User: Which surface of the toxin RelE does this antibody Fv cover?

Target: MEIKPYSIDFLEDVVEKDLAALPVTIESRIGKAIQARLRINPDKLGKPLSYKLKGYFSLRVGDYRIIYRIEIPEHKVLITAVGHRKEIYKRCKIVQF

Starting design: VH: QVQLQESGPGLVKPSETLSLTCTVSGFKHLFNVLHWVRQAPGKGLEWLGVIAVYGEPYYNTPFTSRLTISVDTSKNQFSLKLSSVTAADTAVYYCAREKNYYLEHWGQGTLVTVSS VL: EIVLTQSPDFQSVTPKEKVTITCRASQSIDTDLHWYQQKPDQSPKLLIKHASTLQSGIPSRFSGSGSGTDFTLTINSLEAEDAATYYCQQSSTYPITFGQGTKLEIK

Expert: It covers a helical face around target E27 to Q35 and a neighboring patch of strands and loops, including K4, S7, F10 and H75. All structures and outcomes here are computed, not measured. Antibody residues are labelled heavy or light and numbered sequentially along each chain. Each design modifies the template, meaning the best design so far.

User: What does heavy Y101H do to the strength of the complex?

Expert: It greatly strengthens it in the prediction, and becomes the template. In CDR-H3, histidine keeps tyrosine's contacts with target K4, S7 and H75, adds Y6, and hydrogen-bonds to the backbone of H75 instead of P5 and S7. Heavy K28 also switches its salt bridge from target E27 to E16, so the smaller ring may let the interface settle differently.

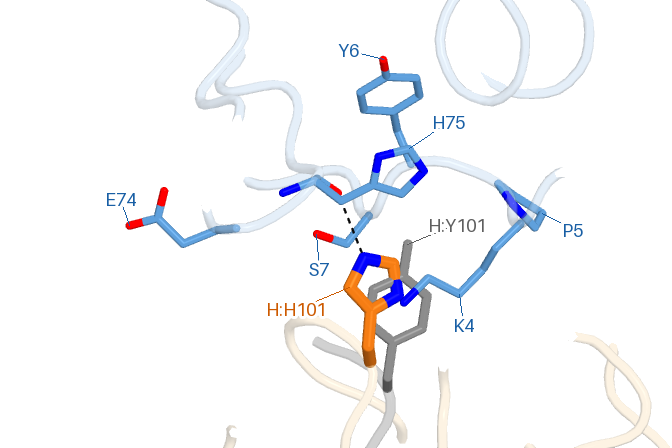
Heavy Y101H is shown with the old side chain gray, the new one orange, and target residues including Y6 and H75 blue. These views use one predicted model apiece and draw its polar contacts as dashes; the text counts only contacts that most of the models share.

User: Is binding impaired by heavy V53N + heavy H101Y + light T93Y?

Expert: Yes, predicted binding is severely impaired. No reliable complex emerges to show what becomes of heavy V53's backbone bond to target Q35. Undoing the helpful histidine may contribute, but the three replacements cannot be separated.

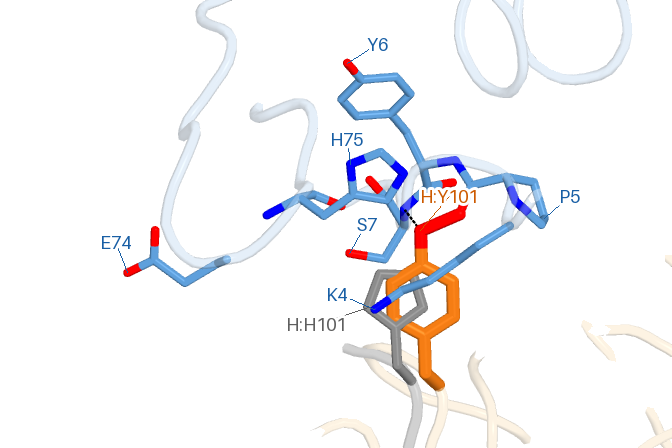
Heavy H101Y appears beside target K4, S7 and H75.

User: Give me a call on heavy Y54H: keep, cut, or indifferent?

Expert: Cut; modelled binding worsens. Both rings lie against target S28, G31 and K32, so the contacts do not explain it. Tyrosine's larger ring may better cover the helix where glycine leaves room.

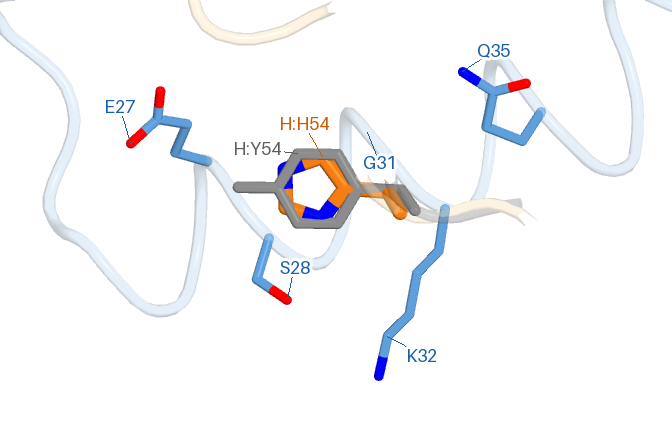
Heavy Y54H faces target S28, G31 and K32.

User: How does heavy V53S affect the strength of the complex?

Expert: It is predicted to strengthen it, and joins heavy H101 in the template. This CDR-H2 position loses its backbone bond to target Q35, while heavy F31 gains contact with target I8 and Q35. Heavy Y54, N100 and H101 loosen from target S28, S7 and K4, respectively. The benefit may therefore be indirect, through better seating of the phenylalanine.

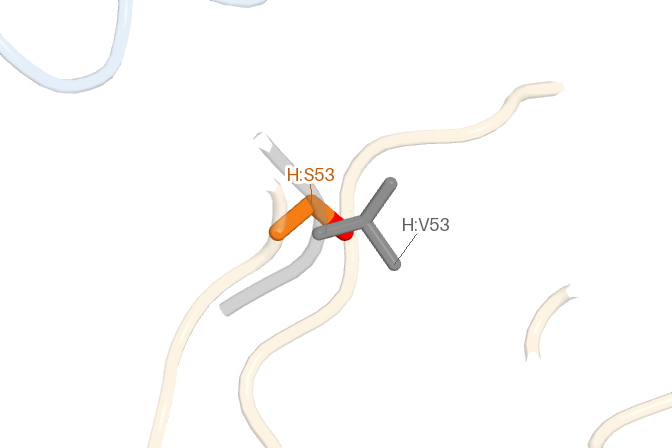
Heavy V53S is shown with no target residue close enough to draw.

User: Does heavy K99R + heavy N100Q + light Y94D impair binding?

Expert: Yes, badly, in a prediction that cannot place the antibody with confidence. The original heavy residues only graze the target, whereas light Y94 rests on target K4 and P5. Trading that ring for a small acid is a plausible cause, though not isolated.

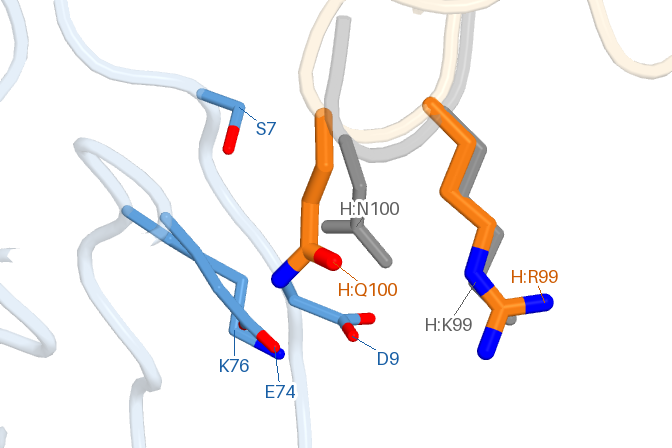
Heavy K99R + heavy N100Q are overlaid on the template's pose near target S7, D9 and K76.

User: Keep, cut, or indifferent on heavy A52T + heavy H101N + light S92D?

Expert: Cut; expected binding falls sharply, with no dependable pose. Heavy A52 and light S92 make only glancing contacts, but heavy H101 sits against target S7 and H75. Asparagine may lack the flat surface needed there, although any of the three could be responsible.

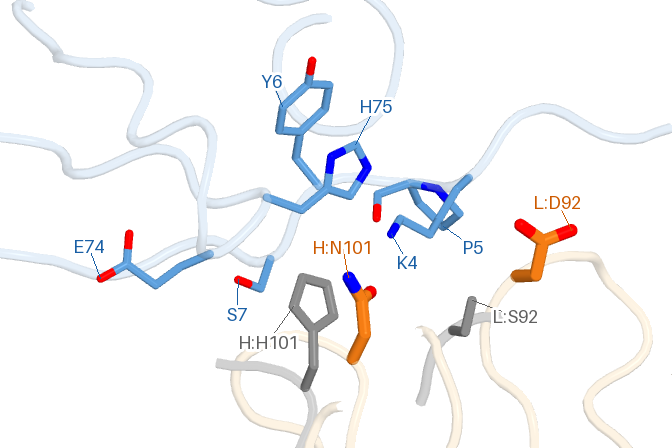
Heavy H101N + light S92D appear with target K4, S7 and H75.

User: What does heavy H29I + heavy H101Y + light I96F do to the complex?

Expert: It strengthens the modelled complex, and all three enter the template. The pose shifts: heavy position 29 leaves target F10 and V15, heavy K28 returns its salt bridge to target E27, and heavy L30 meets that glutamate too. Heavy Y101 reaches target K4 and bonds to the backbone of P5, S7 and H75. Light position 96 has no steady contact before or after. Tyrosine may suit this shifted pose, but no single replacement earns the credit.

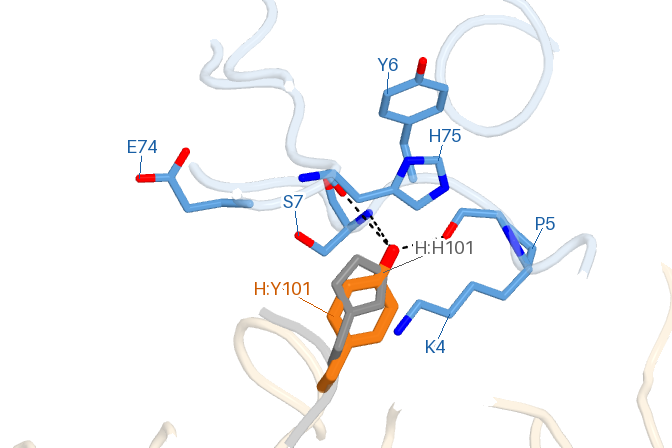
Heavy H101Y is drawn among target K4, P5, S7 and H75.

User: Is binding impaired by heavy L30K + heavy Y101Q + light Y94L?

Expert: Yes, computed binding is much poorer, and the placement is uncertain. Both tyrosines touching target K4 disappear, as does the leucine against target E27 and G31. Disturbing both patches together may leave too little support.

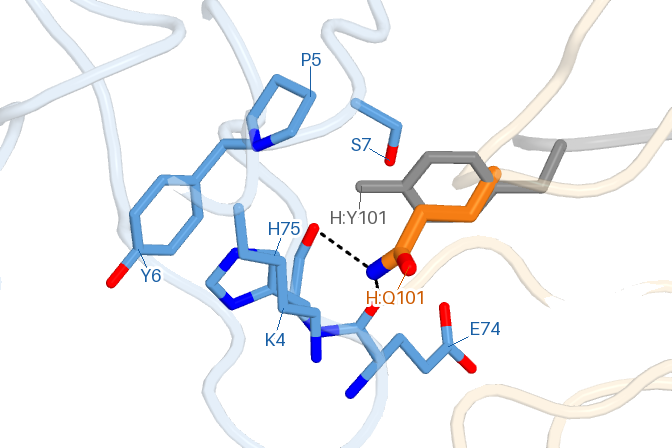
Heavy Y101Q is shown near target P5, S7 and H75.

User: What is your call on light D32P?

Expert: Indifferent; predicted binding is flat, so the template stands. Aspartate and proline both merely brush target K4. The starting design's salt bridge here is already absent, which may explain why the charge is dispensable.

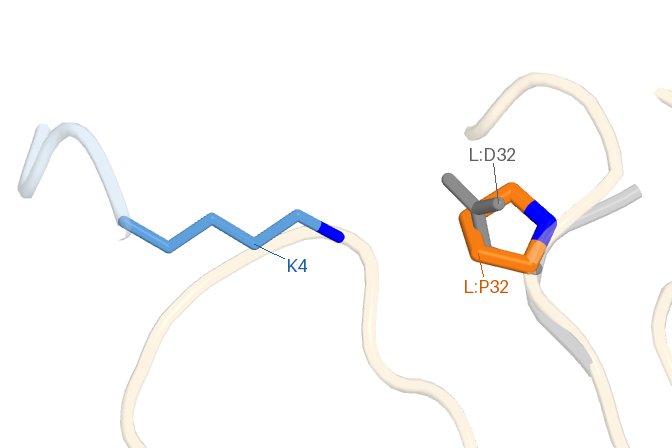
Light D32P sits near target K4.

User: What happens to the complex with heavy K28P + heavy L30F + light T93N?

Expert: It weakens greatly in the prediction. Proline forfeits the salt bridge to target E27, and phenylalanine lies on target V24, E27 and S28, giving up leucine's G31 contact and Q35 backbone bond. Light N93 hardly reaches target E2. New contacts from heavy F27 to target F10 and V15 apparently do not compensate.

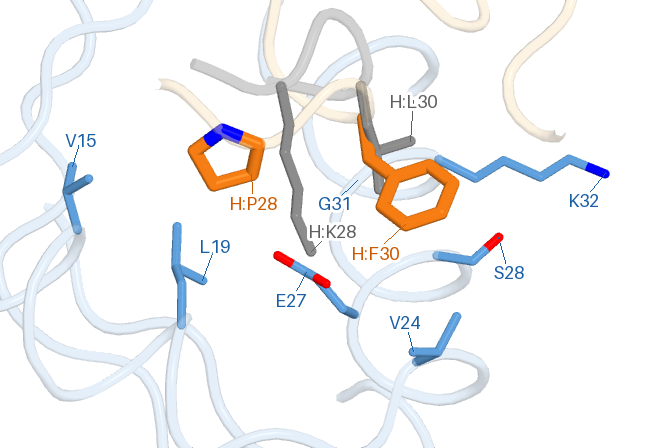
Heavy K28P + heavy L30F appear beside target V15, V24 and E27.

User: Does binding suffer with heavy L30R + heavy Y54N + heavy N100S?

Expert: Yes, it is expected to suffer heavily, and no convincing arrangement forms. Heavy N100 is peripheral, but the leucine covers target E27 and G31, while the tyrosine bonds to target S28 and leans on K32. Losing both supports on the helix probably matters.

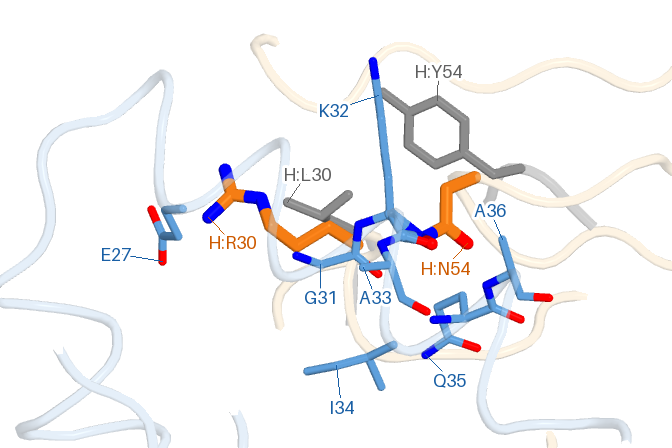
Heavy L30R + heavy Y54N are drawn with target E27, G31 and K32.

User: Keep, cut, or indifferent on heavy F31R?

Expert: Cut; modelled binding drops steeply, leaving no trustworthy pose. This CDR-H1 phenylalanine nestles among target F10, L19, E27, I30, G31 and I34. That pocket is mostly nonpolar, so burying arginine's charge there is likely costly.

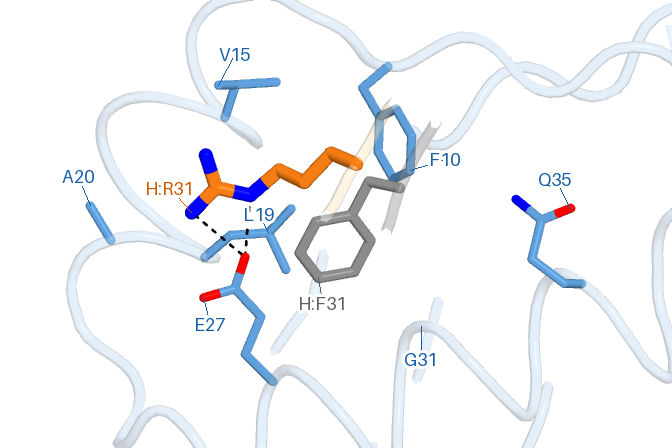
Heavy F31R is shown with target F10, L19 and G31.

User: What does light S92I do to the strength of the complex?

Expert: Nothing notable is predicted, and the template keeps serine. Target K4 gains a backbone hydrogen bond from light I92 and a salt bridge from light D32, while heavy Y54 loses its bond to target S28. These changes may offset each other.

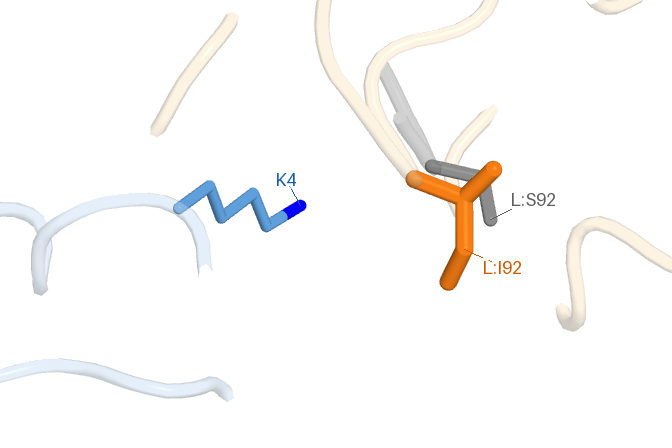
Light S92I lies beside target K4.

User: Is binding impaired by heavy L30K + heavy Y101H + light T93S?

Expert: Yes, strongly, according to the prediction. Heavy K30 takes over the salt bridge to target E27 from heavy K28 but loses leucine's hold on target G31 and Q35, and heavy F31 parts from target I30. Histidine retains most of tyrosine's contacts and light S93 is marginal, so suspicion falls on the lysine, without proof.

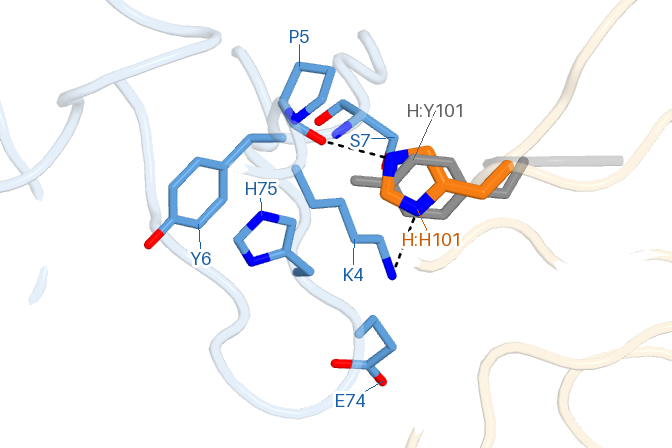
Heavy Y101H appears among target K4, P5, S7 and H75.

User: Give me a call on heavy L30N.

Expert: Cut; computed binding is far worse. Asparagine adds a hydrogen bond to target E27 but gives up G31 and Q35. Heavy N32 also loses its bond to target Q35, and heavy A52 leaves target R39, although heavy Y54 gains contacts. Leucine's nonpolar bulk seems to position these loops along the helix.

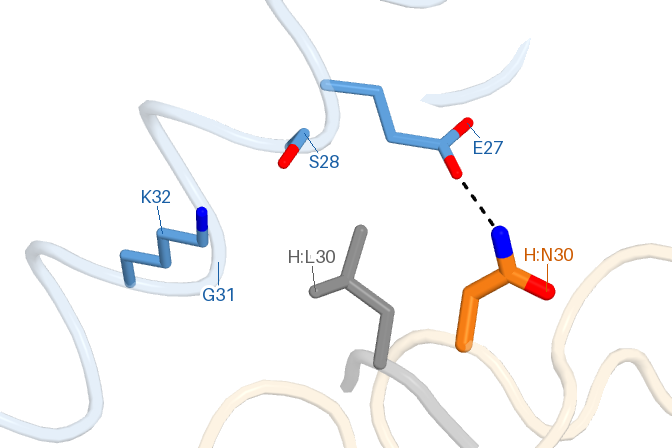
Heavy L30N faces target E27, S28 and G31.

User: How does heavy F31L + heavy N100G + light S92Y affect the complex?

Expert: It is predicted to weaken it drastically, with no settled pose. Leucine may underfill the phenylalanine's pocket around target F10 and I34, and glycine may loosen CDR-H3. Neither effect is separable from the added bulk near target K4.

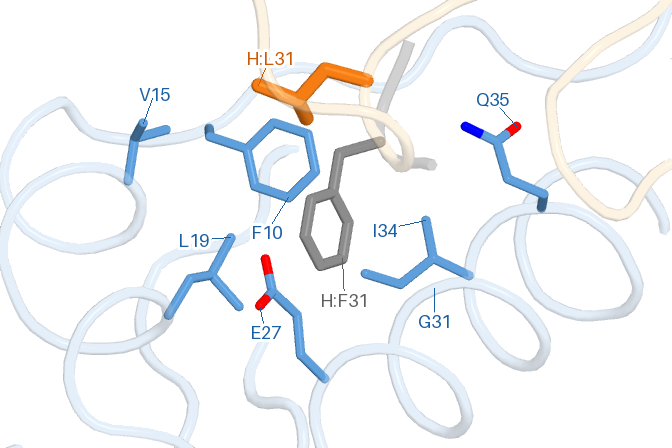
Heavy F31L is drawn near target F10, L19 and I34.

User: Does heavy F31S + heavy S53N + heavy N100D impair binding?

Expert: Yes, expected binding is far weaker, and the new contacts cannot be read reliably. Heavy S53 and N100 only skim the target, so exchanging the pocket-filling ring for a small polar serine is the likeliest cause.

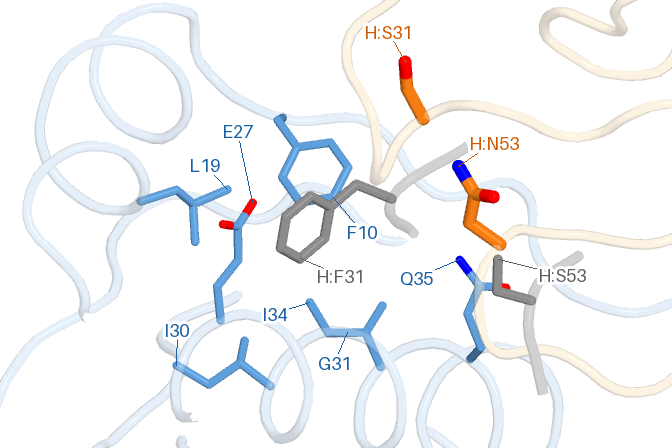
Heavy F31S + heavy S53N appear with target F10, I34 and Q35.

User: Which design is best overall?

Expert: The template carrying heavy H29I + heavy V53S + light I96F, with heavy position 101 back at tyrosine. It is predicted to bind far better than the start, through a confidently modelled interface.

Final design: VH: QVQLQESGPGLVKPSETLSLTCTVSGFKILFNVLHWVRQAPGKGLEWLGVIASYGEPYYNTPFTSRLTISVDTSKNQFSLKLSSVTAADTAVYYCAREKNYYLEHWGQGTLVTVSS VL: EIVLTQSPDFQSVTPKEKVTITCRASQSIDTDLHWYQQKPDQSPKLLIKHASTLQSGIPSRFSGSGSGTDFTLTINSLEAEDAATYYCQQSSTYPFTFGQGTKLEIK

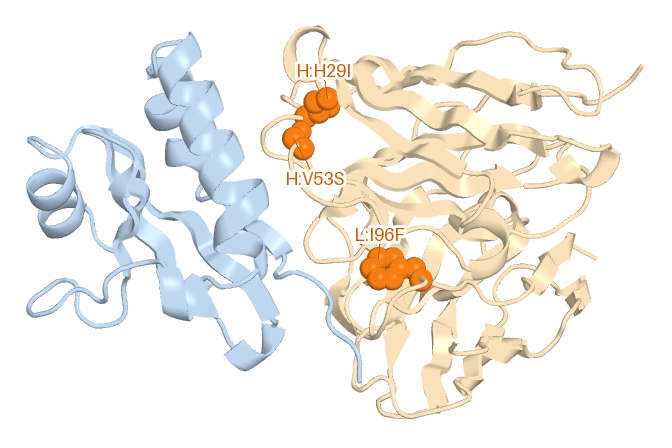
The final complex shows the target in pale blue, the binder in pale orange, and side chains differing from the start as orange spheres.

User: What does this target want from a binder?

Expert: On the helical face, the predictions favor aromatic heavy F31 in the pocket lined by target F10, L19, I30 and I34, and aliphatic heavy L30 against target E27 and G31. Heavy Y54 does better than histidine beside target S28 and K32, and small heavy S53 does better than valine. Positively charged heavy K28 pairs with target E27, though its contribution is never isolated.

On the neighboring patch, they favor a ring at heavy 101 that can hydrogen-bond to the target backbone: histidine in the starting context, with tyrosine accommodated in the shifted pose. Light Y94 covers target K4 and P5, while light 32 and 92 each tolerate a replacement without gain.

The predictions argue against charge at heavy 31, polar side chains at heavy 30, and trading close nonpolar packing for an extra hydrogen bond or salt bridge.